# An antibody Fv against a bacterial cupin domain-containing protein

The target is a bacterial cupin domain-containing protein.

Target sequence: MTDKGPEPFVTDIEDATLGNTAFRDTLWTGKYLQLTVMSIPPGGVVGGEIHDDHDQFIRIESGKAQVVMGPAKDDITFDETVGDDWIALIPAGKFHNIINIGDEDLKLYSLYGPPEHKPGTRHETFADACADPQETDMV

Starting Fv, numbered sequentially along each chain: VH: QVQLQESGAGLVKPSETLSLTCGVAGGSIKYKFWSWIRQPPGKGLEWIGEIFLSEHTAYNPSLKSRVTISVDTSKSQFSLKLSSVTAADTAVYYCARRDTFSPPAYLFEYWGQGTLVTVSS VL: DIQMTQSPSILSASVGDRVTITCRASQSIYNALAWYQQKPGKAPTLVIYDASTLLSGVPSRFSGTESGTEFTLTISSLQPDDFATYYCQQALELPFTFGQGTKLEIK

Predicted structure:
Amino acid sequence: MTDKGPEPFVTDIEDATLGNTAFRDTLWTGKYLQLTVMSIPPGGVVGGEIHDDHDQFIRIESGKAQVVMGPAKDDITFDETVGDDWIALIPAGKFHNIINIGDEDLKLYSLYGPPEHKPGTRHETFADACADPQETDMV
Amino acid sequence: QVQLQESGAGLVKPSETLSLTCGVAGGSIKYKFWSWIRQPPGKGLEWIGEIFLSEHTAYNPSLKSRVTISVDTSKSQFSLKLSSVTAADTAVYYCARRDTFSPPAYLFEYWGQGTLVTVSS
Amino acid sequence: DIQMTQSPSILSASVGDRVTITCRASQSIYNALAWYQQKPGKAPTLVIYDASTLLSGVPSRFSGTESGTEFTLTISSLQPDDFATYYCQQALELPFTFGQGTKLEIK
């Protein structure tokens, strides 16, 4: 799907999230918000990150995951096991990761405030994201 | 520095259960995938399965009916049990870690030394 | 399951040679491929991930490329330390699967 921002955009987010097969796809990039959808295979991860300049909202549409947070990747002070319809609010400057611990693809969508990824960013796999020189927040 | 060490009996009789333990030193056992991988003598590598604490196990479908992987966090150990063994299960067994936080997350960056288990009468 | 097929099974070469090892996936795995080196009696060690990215500390004579479902490990000028068995691994999905291996032997 092409990034529809910054034009007005209305969509069924459940259908967009469940129908997405990419590791990351950007649906809409505006001035203050960016909407992405993600699909994480069993045993996969979003990847450890710190976003110093962004808060992030994540909603699990389908699957089972562990959400971890802390001051640093070697100092995890928060974890929760989550499933369908759970949300995570990740403050700027917090290390975080989401780990798919279920048997099915983990489907989630995310809002960044302000935008994190270059408009129109799409990664077919985790490996694509790791190799992308514009993805600088992975730790 | 994370270090992994396999231990267990090196000889197992046919139809019995192969049982191995991997000790983890120099790092936390939490928030990583802990794997068993085996290699029959002179042959290639086969992923057996993995565990993420007590929340998740995944097994190679070829072995799923016979495999149990478990973890003991208080001892920083995880274990493999393979039931109903035959000569085909003779192999060097490795424990390994794959990380969840940074590249390479789907790859095995730390391996034990390996331990040969022979299935023989 | 994604099947990984390596060729050749055995490759004989001399110090200084350029050698090429090939791995083919049974379906698209994008760039989710790793190469491991294994010396006799030792565990495998990671050499390349994401098809072409060298692990820190790996000599620059090692390189990896991809074209569709075909992946190639190249050693540009073979050194004595490079004689080993090499395995590819698909890193896309469970179960993780490995190629059958290529034994690189001194000629």
């Amino acid at each position: 799907m092409t990034d529809k921002g910054p034009e007005p955009f209305v969509t069924d987010i459940e259908d967009a999230t469940l129908g997405n097969t990419a590791f990351r796809d950007t649906l809409w990039t505006g001035k203050y918000l960016q909407l992405t959808v993600m699909s994480i295979p069993p045993g996969g991860v979003v990847g450890g990150e710190i976003h110093d300049d962004h808060d992030q909202f994540i909603r699990i549409e389908s699957g089972k995951a562990q959400v971890v947070m802390g001051p640093a990747k070697d100092d995890i002070t928060f974890d929760e096991t989550v499933g369908d319809d759970w949300i995570a609010l990740i403050p700027a400057g917090k290390f975080h990761n989401i780990i798919n611990i279920g048997d099915e693809d983990l489907k989630l969508y995310s809002l960044y405030g302000p935008p994190e990824h270059k408009p129109g960013t799409r990664h077919e796999t985790f490996a694509d994201a790791c190799a992308d020189p514009q993805e600088t927040d992975m730790v | 520095q994370v270090q992994l060490q396999e231990s267990g009996a090196g000889l197992v009789k046919p139809s019995e259960t192969l049982s191995l333990t991997c000790g983890v030193a120099g790092g936390s056992i939490k928030y990583k995938f802990w794997s068993w991988i085996r290699q029959p003598p002179g042959k290639g590598l086969e992923w057996i399965g993995e565990i993420f604490l007590s929340e998740h196990t995944a097994y190679n479908p070829s072995l799923k009916s016979r495999v149990t992987i478990s973890v003991d966090t208080s001892k920083s150990q995880f274990s493999l049990k393979l039931s109903s063994v035959t000569a085909a299960d003779t192999a060097v067994y490795y424990c390994a870690r794959r990380d969840t936080f940074s590249p390479p997350a789907y790859l095995f960056e730390y391996w034990g030394q390996g331990t040969l288990v022979t299935v023989s009468s | 399951d994604i099947q990984m097929t390596q060729s050749p099974s055995i490759l004989s070469a001399s110090v200084g040679d350029r050698v090429t090892i090939t791995c083919r996936a049974s379906q698209s795995i994008y760039n989710a491929l790793a190469w491991y080196q294994q010396k006799p009696g030792k565990a495998p060690t990671l050499v390349i991930y994401d098809a072409s990215t060298l692990l820190s500390g790996v000599p620059s004579r090692f390189s990896g490329t991809e074209s569709g479902t075909e992946f190639t490990l190249t050693i540009s000028s073979l050194q004595p330390d490079d004689f080993a068995t090499y395995y590819c691994q698909q890193a896309l999905e469970l179960p993780f699967t490995f190629g059958q291996g290529t034994k690189l032997e001194i000629k």

All structures here are computed rather than measured, and each effect on binding is a judgment drawn from how a structure prediction model rates the interface.

## Along CDR-H3

The first trial, heavy-chain R98Y in CDR-H3, is strongly disfavored by the calculation. In the parent, meaning the best design so far, the arginine hydrogen-bonds to the backbone of target G43. Glycine leaves its backbone accessible, and arginine carries hydrogen-bond donors on a long, flexible arm that suits such a partner. Tyrosine probably cannot reproduce that geometry, although the variant gives no reliable pose to inspect. R98 stays.

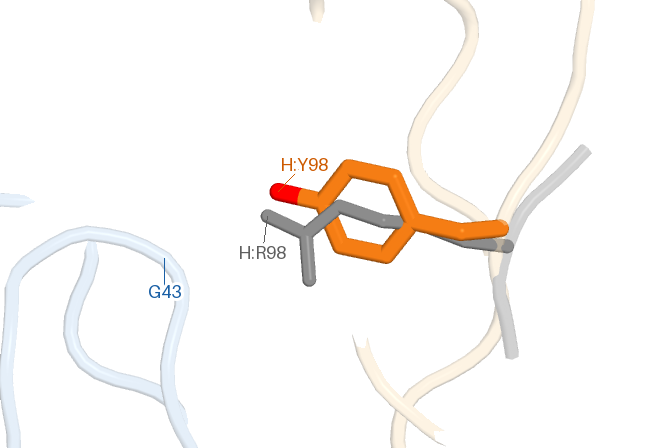
Heavy-chain R98Y beside target G43, with the old side chain in gray, the new one in orange and the target in blue. In every panel, a dashed line is a polar contact in that particular model; the text counts only contacts that most of the models share.

Heavy-chain S102K, farther along the loop, ranks level with the parent. The serine only grazes target G48 and V139, whereas the lysine lies against target C130 and M138 and hydrogen-bonds to the C130 backbone. The cost of immobilizing and partly desolvating a lysine may cancel what these contacts offer. The mutation is not kept.

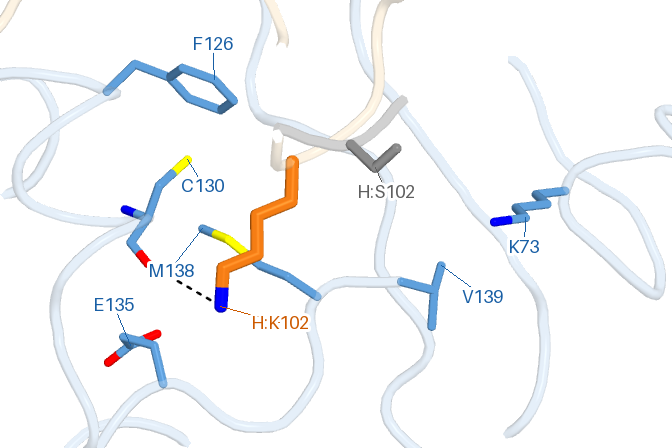
Heavy-chain S102K among target residues including C130, M138 and V139.

Heavy-chain T100I, also in CDR-H3, is expected to give a stronger binder. Both residues rest on target V45 and I99 and use their backbone to hydrogen-bond to target N97. Isoleucine keeps threonine's branched shape but offers hydrocarbon in place of a hydroxyl, which plausibly suits these aliphatic partners better. Elsewhere, heavy-chain L53 gains contact with target Q66, and heavy-chain H56 loses its hydrogen bond to the backbone of target I101. This variant becomes the parent.

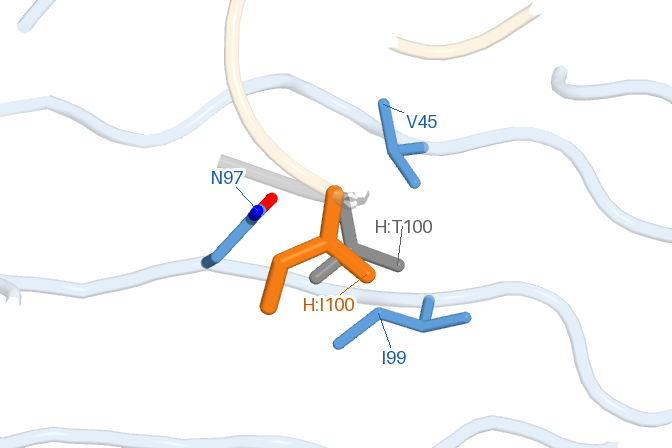
Heavy-chain T100I with target V45, N97 and I99.

On that background, heavy-chain R98S ranks far lower. Serine can donate a hydrogen bond, but it is probably much too short to reach the backbone of target G43 as arginine does. The model cannot place this variant with confidence, so the explanation rests on the parent's structure. The arginine is retained.

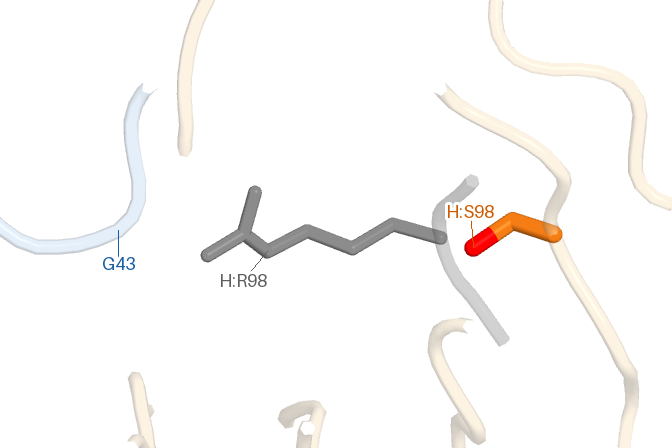
Heavy-chain R98S beside target G43.

## CDR-L1 and CDR-H2

Light-chain Y30G, in CDR-L1, leaves the ranking essentially unchanged. The tyrosine lies against target E124 and T125, while glycine makes no lasting contact, and neighboring light-chain N31 also loses a hydrogen bond to T125. These contacts with a polar loop appear to contribute little, perhaps because water serves those residues about as well. The parent keeps Y30.

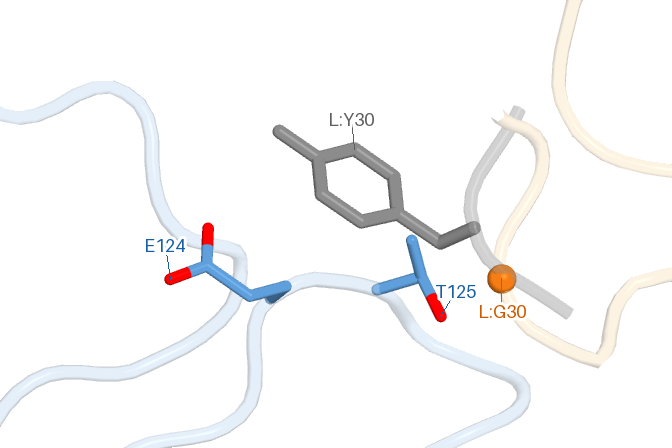
Light-chain Y30G with target E124 and T125.

In CDR-H2, heavy-chain H56R is expected to make a weaker binder. Either side chain touches target I101, but arginine also brings a positive charge close to target K64. Repulsion is the likely penalty, one that a mostly neutral histidine avoids. The mutation is dropped.

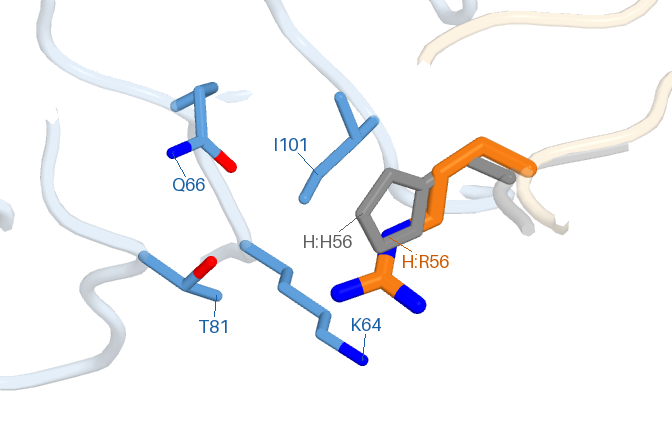
Heavy-chain H56R with target K64, Q66, T81 and I101.

## CDR-H3 and CDR-L3

The calculation disfavors heavy-chain Y106A, in CDR-H3. The parent's tyrosine sits against target G44 and F126 and hydrogen-bonds to the backbone of target V45, bridging two separate stretches of the target chain. Alanine maintains none of these contacts. That loss probably explains the result, though the trial does not separate the packing from the hydrogen bond. Y106 remains.

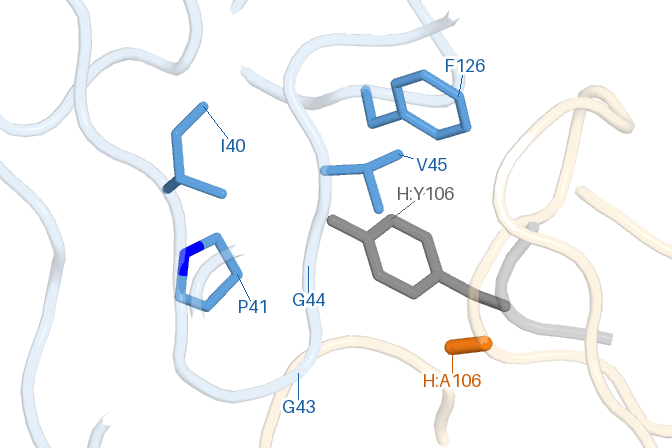
Heavy-chain Y106A among target residues including G44, V45 and F126.

Heavy-chain R98W ranks far below the parent and is discarded. It removes the arginine that bonds to the backbone of target G43, and again no dependable pose emerges. With a small polar residue and two aromatics all faring badly, neither bulk nor the mere presence of a donor seems sufficient. The position appears to need arginine's combination of reach, shape and charge.

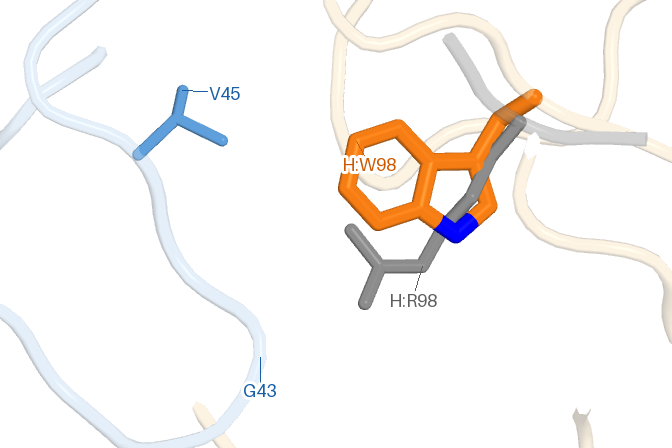
Heavy-chain R98W with target G43 and V45.

Light-chain E93S, in CDR-L3, is neither favored nor disfavored. Neither glutamate nor serine engages the target consistently, which fits the calculation's indifference to removing a charge here. The parent is unchanged.

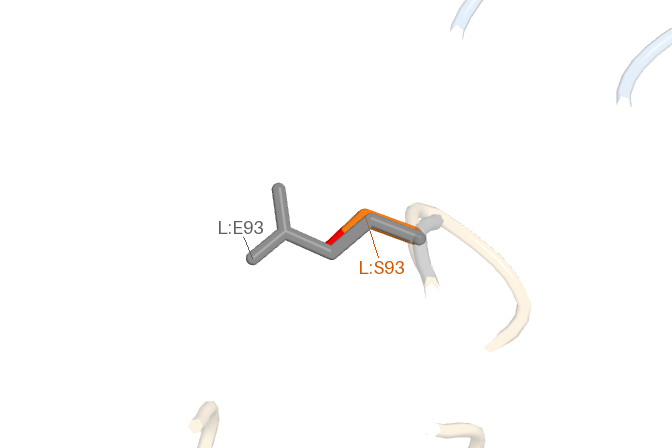
Light-chain E93S, with no target residue near enough to be drawn.

## CDR-H2 and CDR-H3

Heavy-chain A58F, in CDR-H2, ranks higher than the parent. Alanine has no persistent contact with the target, but phenylalanine reaches target P42, G43 and I101. A proline ring, a bare glycine backbone and an aliphatic side chain make a good seat for an aromatic ring, and covering it is the likely source of the gain. Light-chain N31 also acquires a hydrogen bond to the backbone of target A127. A58F is carried forward with T100I.

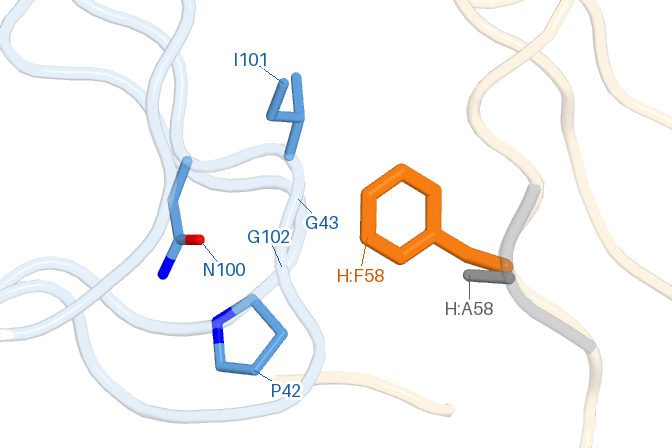
Heavy-chain A58F among target residues including P42, G43 and I101.

Heavy-chain Y106W is expected to bind about as well as this new parent. Tryptophan preserves the contacts with target G44 and F126 and spreads onto target P41 and G43, but gives up the hydrogen bond to the V45 backbone. Broader packing may offset the lost bond. Together with the alanine trial, this suggests that a large aromatic side chain is the main requirement. Tyrosine stays.

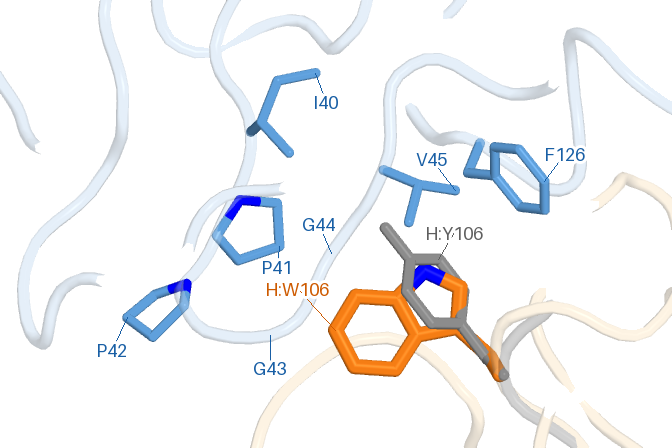
Heavy-chain Y106W among target residues including P41, G43, G44, V45 and F126.

Heavy-chain P104I, in CDR-H3, is favored by the calculation. Neither residue holds a steady contact with the target, so direct packing does not explain the result. The neighbors do change: heavy-chain S102 now hydrogen-bonds to the backbone of target G47 through both its backbone and its side chain, and heavy-chain P103 regains a contact with target C130 seen in the starting design. Removing proline's constraint may let the loop settle more closely against the target. P104I joins the parent.

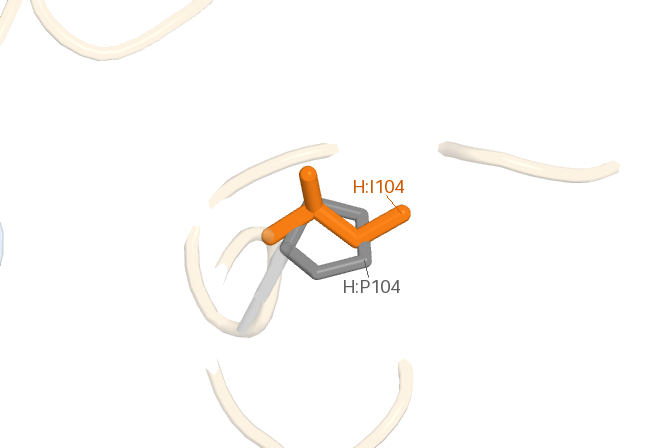
Heavy-chain P104I, with no target residue close enough to be shown.

Heavy-chain S102F then ranks about the same as the parent. Serine at this stage touches target F126 and M138 as well as bonding to G47. Phenylalanine keeps that packing and the bond between backbones, and it also presses against target V46, G47, G48 and C130, but it has no hydroxyl to offer G47. The exchange seems to be even. As with lysine, a larger footprint brings no predicted advantage, and serine is retained.

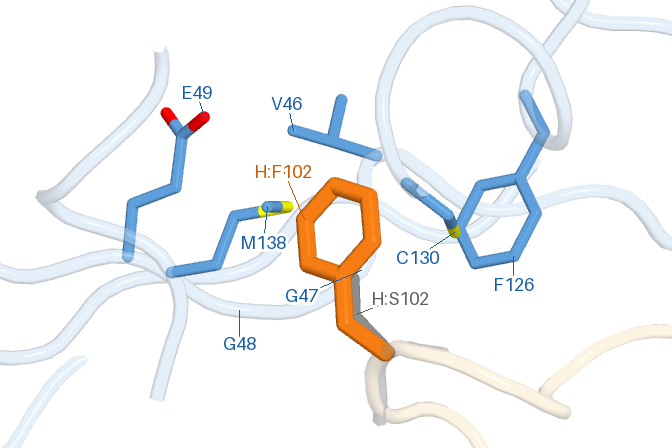
Heavy-chain S102F among target residues including V46, G47, G48, F126, C130 and M138.

## The light chain and target residues 124 to 127

Light-chain D50N, in CDR-L2, makes no appreciable difference to the ranking. Aspartate and asparagine are similar in shape, and both rest against target A127. The charge appears unimportant beside this small nonpolar residue, and D50 is left in place.

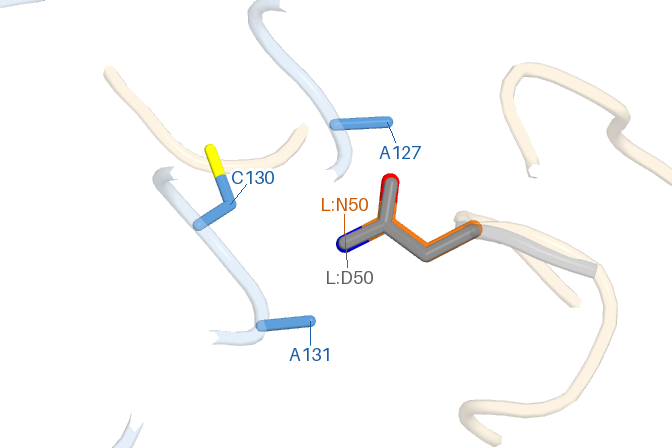
Light-chain D50N with target A127, C130 and A131.

Light-chain Y30G, tried again on the current parent, is once more neutral in the calculation and is not adopted. The contacts with target E124 and T125 disappear as before. The same result on two backgrounds strengthens the inference that this ring is dispensable.

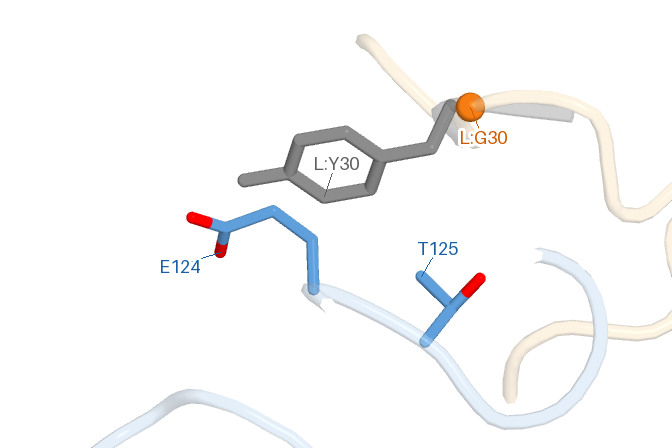
Light-chain Y30G on the current parent, beside target E124 and T125.

## The interface as a whole

The best design carries heavy-chain A58F, T100I and P104I. It ranks far higher than the start, and its interface is predicted with confidence.

Final Fv: VH: QVQLQESGAGLVKPSETLSLTCGVAGGSIKYKFWSWIRQPPGKGLEWIGEIFLSEHTFYNPSLKSRVTISVDTSKSQFSLKLSSVTAADTAVYYCARRDIFSPIAYLFEYWGQGTLVTVSS VL: DIQMTQSPSILSASVGDRVTITCRASQSIYNALAWYQQKPGKAPTLVIYDASTLLSGVPSRFSGTESGTEFTLTISSLQPDDFATYYCQQALELPFTFGQGTKLEIK

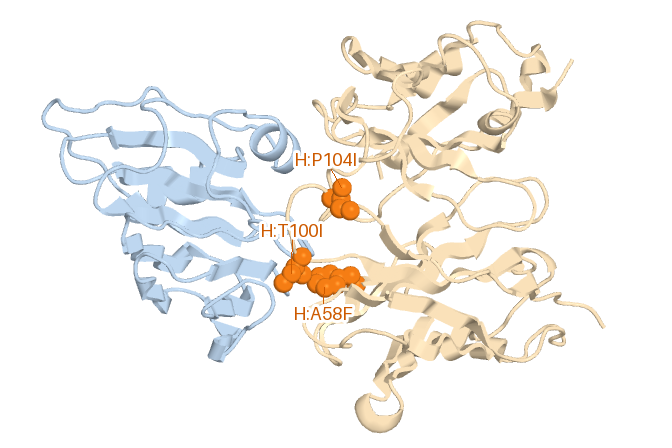
The final complex, with the target in pale blue, the binder in pale orange and the side chains of heavy-chain A58F, T100I and P104I as orange spheres.

The predictions favor a binder whose heavy chain grips the target's glycine-rich loop, P42 to G48, and covers the nonpolar side chains nearby. Heavy-chain position 98 is the most sensitive of those tested and calls for arginine, bonded to the backbone of target G43. Heavy-chain position 106 needs a large aromatic, tyrosine or tryptophan, against target G44 and F126. Isoleucine is preferred at heavy-chain 100, over target V45 and I99, and phenylalanine at heavy-chain 58, over target P42, G43 and I101. At heavy-chain 104, isoleucine outranks proline, probably through its effect on the loop. Heavy-chain Y31, F33, F52 and F101 add aromatic contacts whose importance is untested.

The calculation is tolerant of the mutations tried at heavy-chain 102 and light-chain 30, 50 and 93, even where contacts are gained or lost. It argues against replacing heavy-chain R98, cutting heavy-chain Y106 down to a small residue, or putting a positive charge at heavy-chain 56, next to target K64.